# Binder design review: a MarR family transcriptional regulator

The target is a DNA-binding transcriptional regulator of the MarR family.

Target sequence: MARHEDVLIALRQIIRATDLYSRKLSKVSGLTSPQLLIMQAISAHGEITMGDLANEVSLSQATITTILDRLEKRELVERKRGEQDKRRVYAHLTPAGDDIIDQAPTPLQDEFIERFDRLEDWEQSLILSSLQRVAAMMNAGDIDASPVLDLGAIDRAQPAVDMSSRREREANSFSKTDQK

Starting minibinder: SSAEERERLRALAQAYYDRYFLLELDVGEREFAGDDPEAIEAEREEARGYRLIAMLLYDRAERQ

Structure prediction before any mutation:
Amino acid sequence: MARHEDVLIALRQIIRATDLYSRKLSKVSGLTSPQLLIMQAISAHGEITMGDLANEVSLSQATITTILDRLEKRELVERKRGEQDKRRVYAHLTPAGDDIIDQAPTPLQDEFIERFDRLEDWEQSLILSSLQRVAAMMNAGDIDASPVLDLGAIDRAQPAVDMSSRREREANSFSKTDQK
Amino acid sequence: SSAEERERLRALAQAYYDRYFLLELDVGEREFAGDDPEAIEAEREEARGYRLIAMLLYDRAERQ
């Protein structure tokens, strides 16, 4: 098998592992992946304004409001007006929301990090350099600029662009006929 | 100007990223409801397409 085929297979396995893990977290928590990401962002700050949350996750405030409405209906998040500036609305987790975040199973990323940290420095550098080079070839170096994709673990560094789908769209002008 | 084009591309990228996020939200809820797995996977592939488009537009904006 040609080496580029082996590289593409490895990339798809990595993408699949992150997808499977995200879906496992969703099923265990009873929350969709978007809901989990929003709740994790809120938890990290304790409380956060609607504007700062939208900027943190690179979404419009309209989209944030949609997601928070659903989380508030499930009594996992509350919104309250600020004491000093009552025009500001802050989001924070309820005790039930905190419980879900605290009870989430150990992420696959933590297991990977433990195995990675046991490697010798030269091997860690080889893996990092190889992945950075692959990301640059796929024009993916700027993909992690989004706060939603800003992860502390490699699993959450996000799937690289699917080379097959990208090539098909670039070679096939019919992607312009994709209806909205 | 480059600045105006950068802003336009970023706004378009954000629209696709919003679409990706909202579709994943709806798809996940339907999956919990037990909807058809083949339809769910097809819609997830559609969502990945929106994320890809958003990422390419963000990248193009940064090259302005």
């Amino acid at each position: 098998m040609a080496r580029h085929e082996d590289v593409l297979i490895a990339l798809r396995q990595i993408i699949r592992a992150t997808d499977l893990y995200s879906r496992k977290l969703s099923k265990v928590s009873g929350l969709t992946s978007p809901q989990l990401l929003i709740m994790q962002a809120i938890s990290a700050h304790g409380e956060i304004t609607m504007g700062d949350l939208a900027n943190e996750v690179s979404l419009s405030q309209a989209t944030i409001t949609t997601i928070l409405d659903r989380l508030e209906k499930r009594e996992l998040v509350e919104r309250k007006r600020g004491e000093q500036d009552k025009r500001r609305v802050y989001a924070h987790l309820t005790p039930a929301g905190d419980d879900i975040i605290d009870q989430a199973p150990t992420p696959l990323q933590d297991e990977f990090i433990e195995r990675f940290d046991r490697l010798e420095d030269w091997e860690q550098s080889l893996i990092l350099s190889s992945l950075q080079r692959v990301a640059a070839m796929m024009n993916a170096g700027d993909i992690d600029a989004s706060p939603v994709l800003d992860l502390g673990a490699i699993d959450r560094a996000q799937p690289a662009v699917d080379m097959s789908s990208r090539r098909e769209r670039e070679a096939n002008s019919f992607s312009k006929t994709d209806q909205k | 100007s480059s600045a105006e084009e950068r802003e336009r591309l970023r706004a378009l990228a954000q629209a696709y990223y919003d679409r990706y996020f909202l579709l994943e939200l709806d798809v996940g809820e339907r999956e919990f409801a037990g909807d058809d797995p083949e339809a769910i996977e097809a819609e997830r592939e559609e969502a990945r397409g929106y994320r890809l488009i958003a990422m390419l537009l963000y990248d193009r904006a940064e090259r302005q």

Every structure and outcome here is computed: predicted interfaces are scored and compared, and nothing is measured in an assay.

## Round 1: Q14W/L22G/D59Q

On the binder's first helix, Q14 grazes the target's S58–S60 loop and L22 packs against target T63 and T66. D59, on the second helix, has no stable partner.

The variant ranks far lower than the starting design, which remains the current lead. No reliable pose emerges. Glycine removes a packing side chain and tends to weaken helices, making L22G a plausible cause, though the bulky tryptophan may contribute.

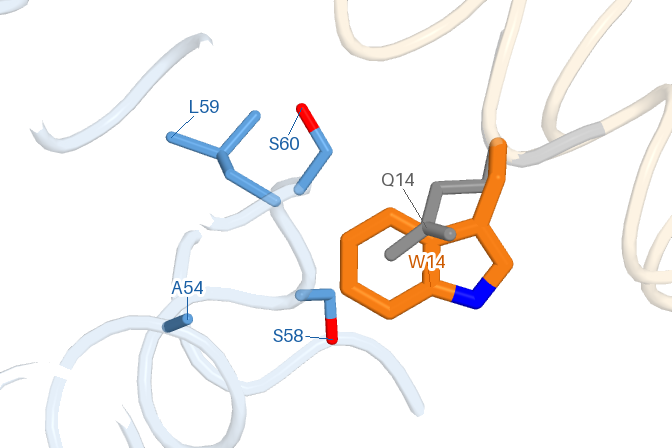
Q14W near target S58, L59 and S60, with the variant laid onto the earlier pose; old side chains are gray, new ones orange and target residues blue. Each close-up shows one of several predicted models, with close polar atoms joined by dashes; some don't hold up in repeat predictions, and the text doesn't count them.

## Round 2: L25R/E31D/R51K/R63A

Binder L25, on helix 1, rests against target T32, Q35, I67 and R70. Binder R51 brushes target Q158, while E31 and R63 make no lasting contact.

By the score this design is far inferior, and it cannot be placed with confidence. An arginine at 25 would bring positive charge beside target R70, so repulsion is a reasonable guess.

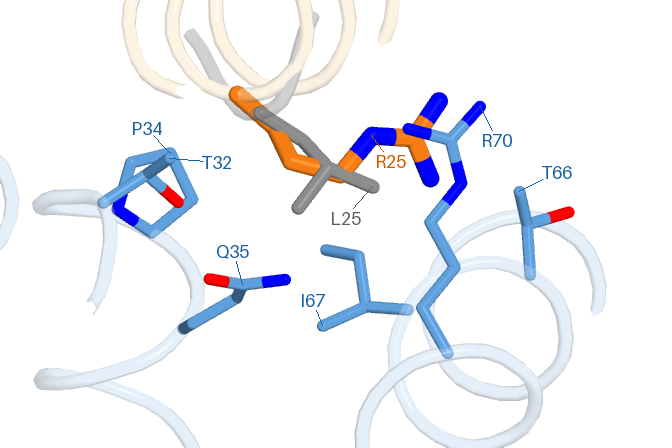
L25R with target T32, Q35, I67 and R70.

## Round 3: D18N/L25Q/R44Q

Binder D18, on helix 1, hydrogen-bonds to target S60 and T63, and L25 occupies the site between target T32 and R70. On helix 2, R44 sits near the like-charged target R23.

The ranking is essentially unchanged, so the current lead stays. N18 keeps the hydrogen bonds, Q25 adds one to target T32, and Q44 packs against target R23. The pose shifts, however, and binder D26 and E41 lose their salt bridges to target R70 and R23. Gains and losses may cancel.

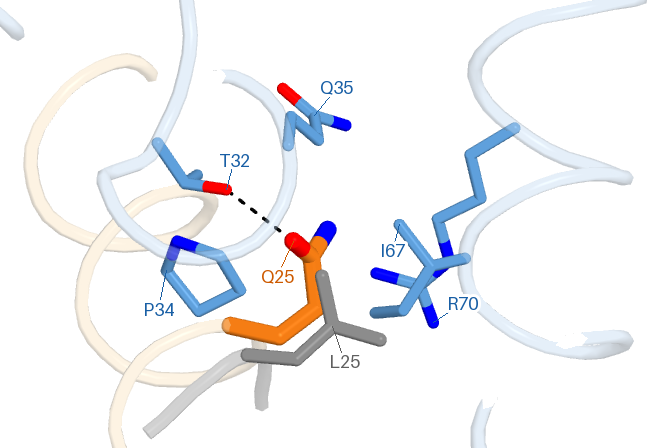
L25Q among target T32, P34, Q35, I67 and R70.

## Round 4: F21L/E24W/E31W

All three edits lie on helix 1. Binder F21 fills a hydrophobic patch formed by target P34, L37, I38, L59 and I67. Binder E24 leans on target P34, and E31 has no regular partner.

The design ranks far lower, with no dependable pose. Leucine may underfill the patch that the phenyl ring covers, but the added tryptophans could also be responsible.

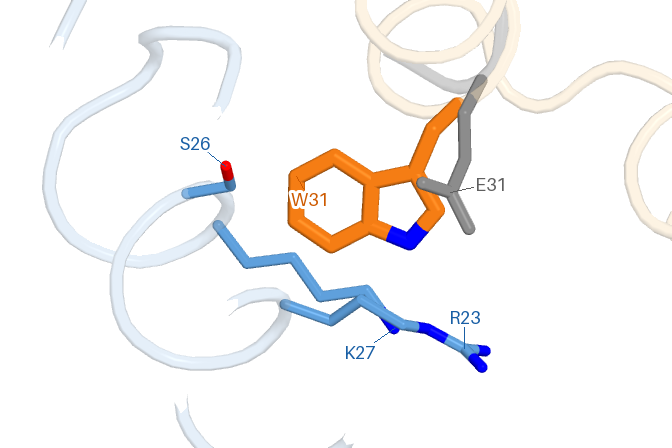
E31W near target R23, S26 and K27, with the variant laid onto the earlier pose.

## Round 5: F21L/L25F/R44S/D59Y

Binder F21 covers the hydrophobic patch, with L25 a turn away against target Q35, I67 and R70. Binder R44 neighbors target R23, and D59 is unengaged.

This combination is far inferior by the score and yields no trustworthy complex. Both F21L variants fare badly, which suggests the ring matters, although neither isolates it. Moving the aromatic bulk to 25 offers no rescue.

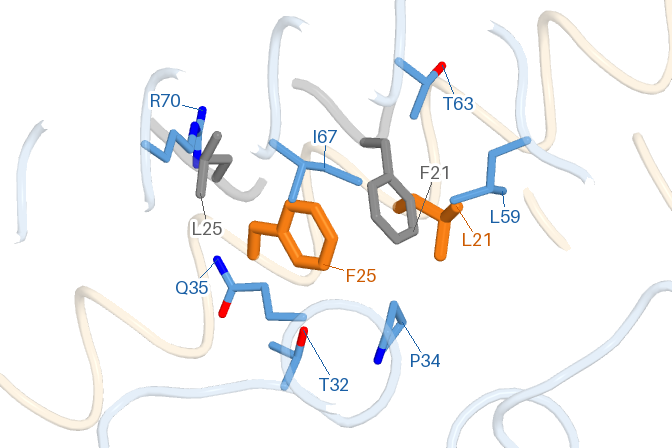
L25F and F21L with target P34, Q35, L59, I67 and R70.

## Round 6: Y17I/L25Y/L52D

On helix 1, binder Y17 lies against target S58 and L59, and L25 reaches target T32, Q35, I67 and R70. L52, on helix 2, has no stable target contact.

The variant ranks lower, and its placement is uncertain. Tyrosine, like phenylalanine, may be too large for position 25. Losing the ring at 17 or putting a charge at 52 could also hurt.

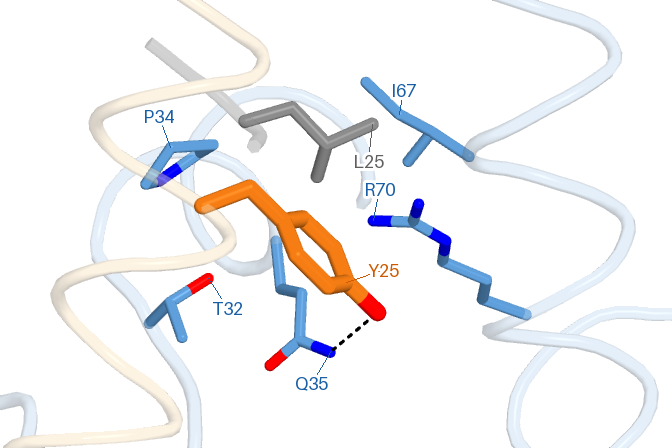
L25Y beside target T32, Q35, I67 and R70.

## Round 7: E24F/L25D/R51N

Binder E24 packs against target P34, L25 sits in the largely polar site beside target R70, and R51 skims target Q158.

The design ranks far higher and becomes the current lead, carrying all three edits forward. In a different pose, D25 hydrogen-bonds to target T32 and Q35 and forms a salt bridge with R70, while still packing against I67. Binder F24 rests on target P34, and N51 has no steady partner.

D25 is the likeliest source of the gain, though it is not tested alone. A short carboxylate can satisfy hydroxyl, amide and guanidinium groups that leucine merely covers. That fits the poor showing of the arginine and aromatic variants, and the neutral result with uncharged glutamine.

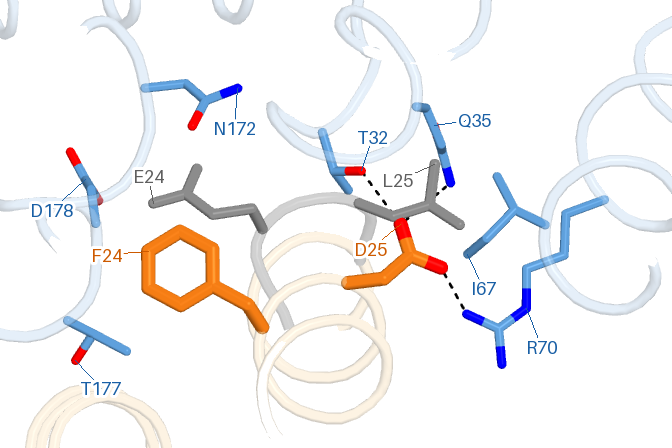
L25D and E24F with target T32, Q35, I67 and R70.

## Round 8: E7R/A15S/F32L/I40V

Binder F32, on helix 1, packs against target S26 and the G30–T32 loop. Binder E7, A15 and I40 have no consistent target contact.

The result is superior by the score, and with all four edits it becomes the current lead. L32 keeps the loop contacts but no longer reaches target S26. As the pose shifts, binder E41 gains a salt bridge to target R23 and E29 loses one to target R74. The smaller leucine may let the binder settle better, but the contacts single out no edit.

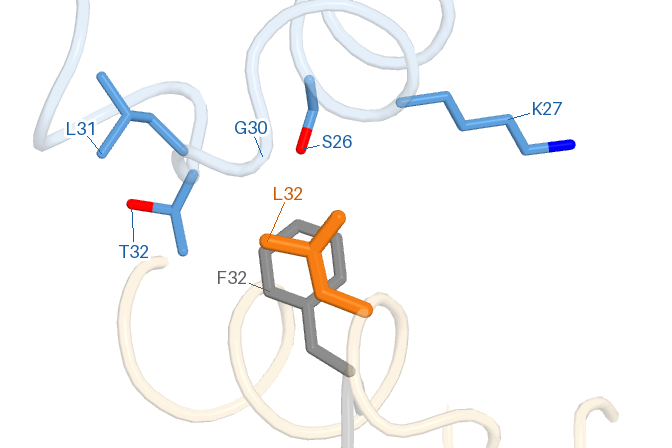
F32L against target S26, G30, L31 and T32.

## Round 9: D18Y/R44I/A54K

Binder D18 hydrogen-bonds to the backbone and side chain of target S60 and to T63. On helix 2, R44 is close to target R23 and A54 has no steady partner.

The variant ranks far below the current lead. Y18 packs against target L59 and S60 without those hydrogen bonds, and binder D25 loses its packing on target Q35. Binder I44 only grazes target R23, and K54 stays unengaged. The lost polar anchor probably dominates, since asparagine preserves it in round 3 without a drop.

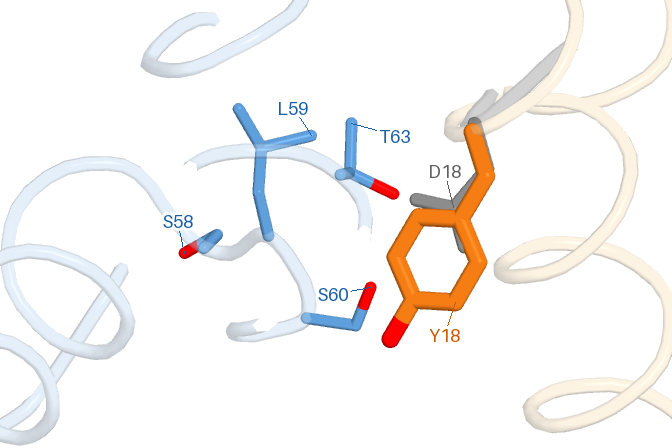
D18Y near target S58, L59, S60 and T63, with the old binder laid onto the new pose.

## Round 10: Y16Q/D59Q/R60Q

In the current lead, binder D59 packs against target N139. Binder Y16 and R60 make no persistent contact.

The score is about level, and the edits are not kept. Q59 only brushes target N139, and the other glutamines find no partner. This peripheral contact seems to contribute little.

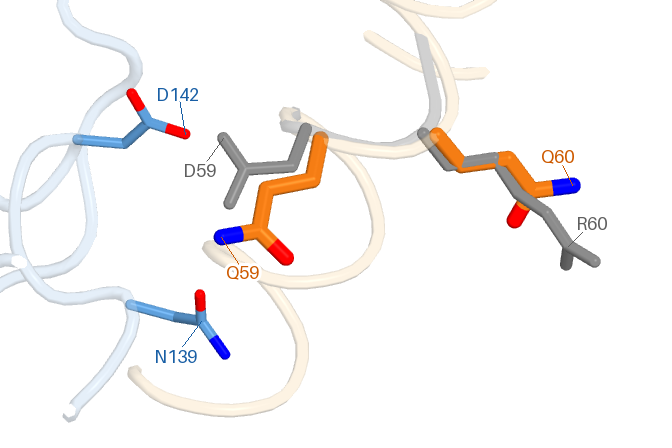
D59Q and R60Q near target N139 and D142, with the old binder laid onto the new pose.

## Round 11: S15R/Y16F/D59E

Binder S15 and Y16, on helix 1, lack stable target contacts, while D59 touches target N139.

The design ranks alongside the current lead without replacing it. None of the new side chains holds a target contact, further suggesting that the one with N139 is dispensable.

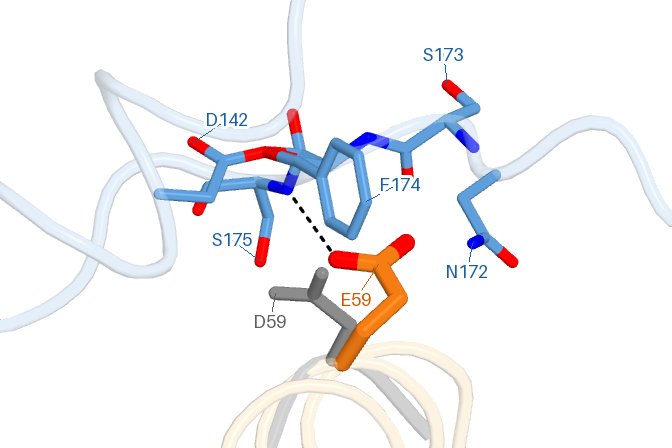
D59E near target D142 and N172–S175, with the old binder laid onto the new pose.

## Round 12: Q14D/D18L/E29Y/D59S

Along helix 1, binder Q14 hydrogen-bonds to the backbone of target S58, D18 to target S60 and T63, and E29 to target Q35. Binder D59 rests on target N139.

By the score the variant is far inferior, and no convincing pose appears. Leucine cannot make D18's hydrogen bonds, and aspartate is shorter than glutamine and lacks its donor group. With so many polar contacts disturbed together, the blame cannot be assigned.

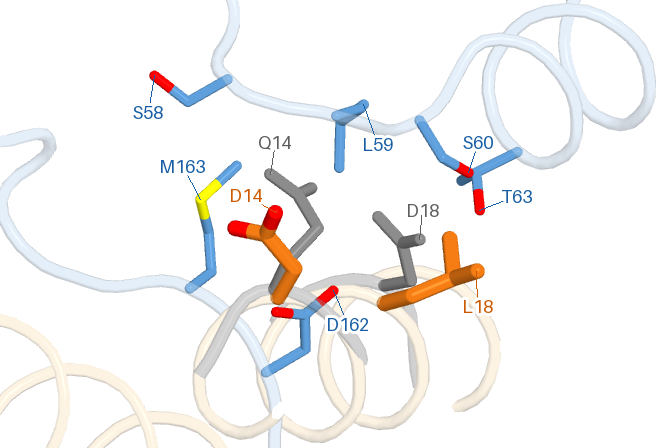
D18L and Q14D near target S58, L59, S60 and T63, with the variant laid onto the earlier pose.

## Round 13: Y16F/Y17F/F24E/N51R

Binder Y17 packs against target S58 and L59, and F24 against target P34. Binder Y16 and N51 have no regular partners.

This design ranks lower. F17 keeps target L59 but trades S58 for V148, E24 scarcely reaches target P34, and R51 brushes target I154. Binder F16 remains free, and E41 loses its salt bridge to target R23. Since Y16F is tolerated in round 11, the cause probably lies among the other edits.

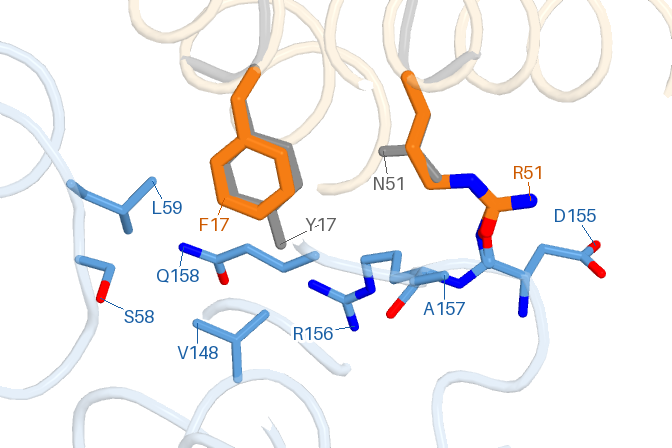
Y17F and N51R with target S58, L59, V148 and D155–Q158, with the old binder laid onto the new pose.

## Round 14: Y17F/E41M/L56F/D59T

Binder Y17 lies on target S58 and L59. On helix 2, E41 pairs with target R23, L56 grazes target N139 and I143, and D59 packs against N139.

The variant is inferior by the score. F17 retains its packing, but none of the new helix 2 residues holds a contact. The lost salt bridge may matter. Both Y17F designs rank lower, so the tyrosine hydroxyl may too, although no contact explains why.

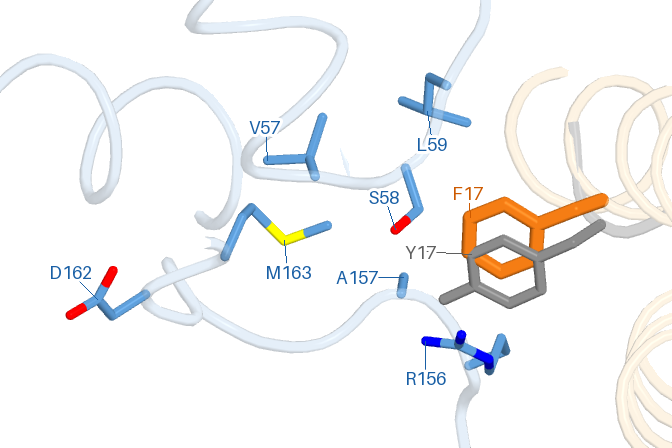
Y17F beside target V57, S58 and L59.

## Round 15: Y17I/D18M/E41Q

Binder Y17 and D18 together grip the target's S58–S60 loop and nearby T63, while E41 forms a salt bridge with target R23.

The design ranks far lower. I17 hardly reaches target L59, M18 only packs against target T63, and Q41 just brushes target R23. Binder F21 picks up target T63, but Q14 loses its backbone hydrogen bond and D25 its packing on target Q35. The weakened hold on the loop likely explains much of the drop.

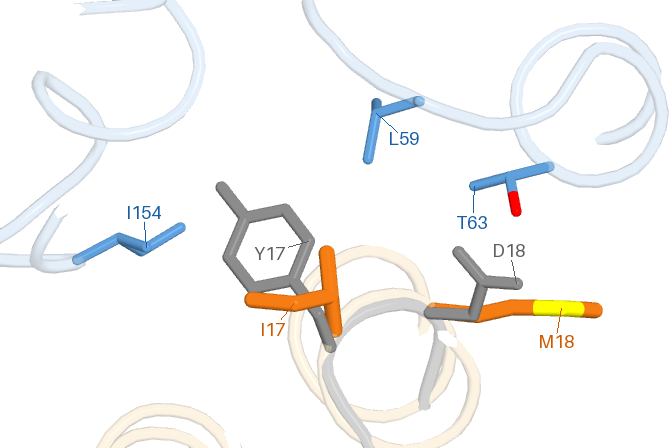
Y17I and D18M near target L59 and T63, with the old binder laid onto the new pose.

## Round 16: L12F/Q14S/A54F

Binder Q14 hydrogen-bonds to the backbone of target S58. L12 on helix 1 and A54 on helix 2 have no lasting target contact.

The outcome is far inferior by the score. S14 loses the hydrogen bond and merely grazes target M163, and neither phenylalanine engages the target. Serine is probably too short to reach the loop, though the added rings might also disturb the binder's own packing.

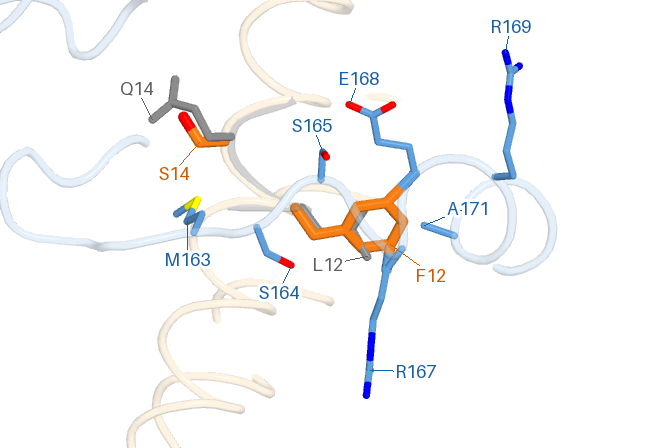
Q14S and L12F near target M163, S164 and S165, with the old binder laid onto the new pose.

## Round 17: S15R/Y16F/F24E

Binder F24 packs against target P34, while S15 and Y16 are unengaged.

The ranking barely moves, and the current lead stands. R15 and F16 find no partner, E24 makes only glancing contact with target P34, and binder E41 loses its salt bridge to target R23. Neither the ring at 24 nor that bridge appears essential. This strengthens the case for D25 in round 7, and points toward Y17F or N51R in round 13.

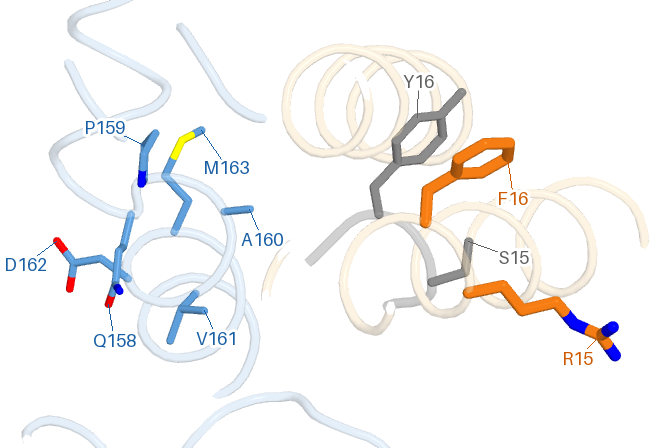
Y16F and S15R near target Q158–M163.

## Round 18: R10L/L22F/Y58N

Binder L22, on helix 1, packs against target T63, T66 and I67. Binder R10 and Y58 have no stable target contact.

The variant ranks lower and is set aside. F22 touches the same residues in a shifted pose, and L10 and N58 stay unengaged. The ring may fit this surface less well than leucine, but the contacts do not account for the result.

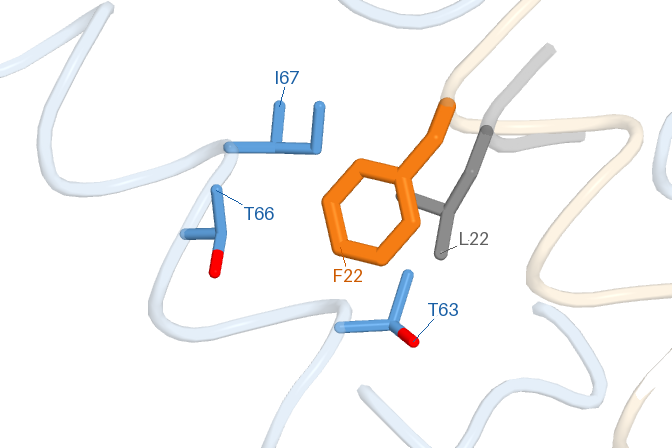
L22F against target T63, T66 and I67.

## What this target wants from a binder

The best design overall comes from round 8 and carries E7R/A15S/E24F/L25D/F32L/I40V/R51N. It ranks far higher than the start, with a confidently predicted interface.

Final sequence: SSAEERRRLRALAQSYYDRYFLLFDDVGERELAGDDPEAVEAEREEARGYNLIAMLLYDRAERQ

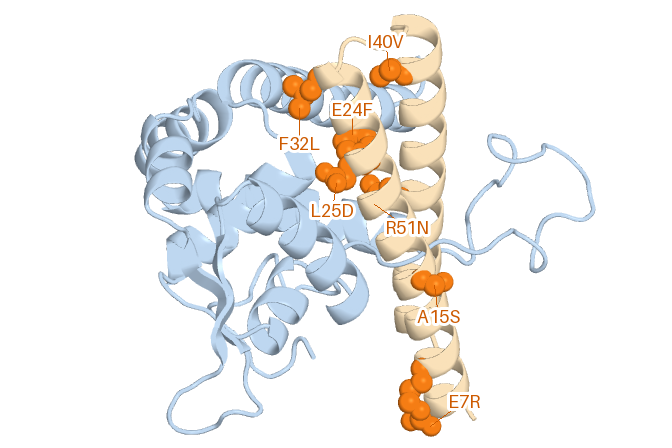
The whole final complex, with the target pale blue, the binder pale orange and side chains that differ from the start as orange spheres.

The predictions favor an interface carried by one face of the binder's first helix, with a hydrophobic center and polar anchors on either side. At the center, they favor phenylalanine at 21 on target P34, L37, I38, L59 and I67, and leucine at 22 along target T63, T66 and I67.

On one side, the target's S58–S60 loop is best served by binder glutamine at 14, tyrosine at 17 and a short hydrogen-bonding residue at 18, either aspartate or possibly asparagine. On the other, the predictions favor aspartate at 25 to engage target T32, Q35 and R70, supported by binder D26 on R70 and E29 on Q35. Leucine at 32 suffices for the target's G30–T32 loop.

Helix 2 adds salt bridges from binder E41 to target R23 and from binder R48 to target D19, though the first appears expendable and the second is untested. Binder positions 15, 16, 24, 59 and 60 tolerate some change.

The predictions disfavor designs with arginine or aromatics at 25, hydrophobic or aromatic residues at 18, leucine at 21, glycine or phenylalanine at 22, and the replacements tried at 14 and 17. Because every round combines edits, these preferences are inferred from patterns across variants.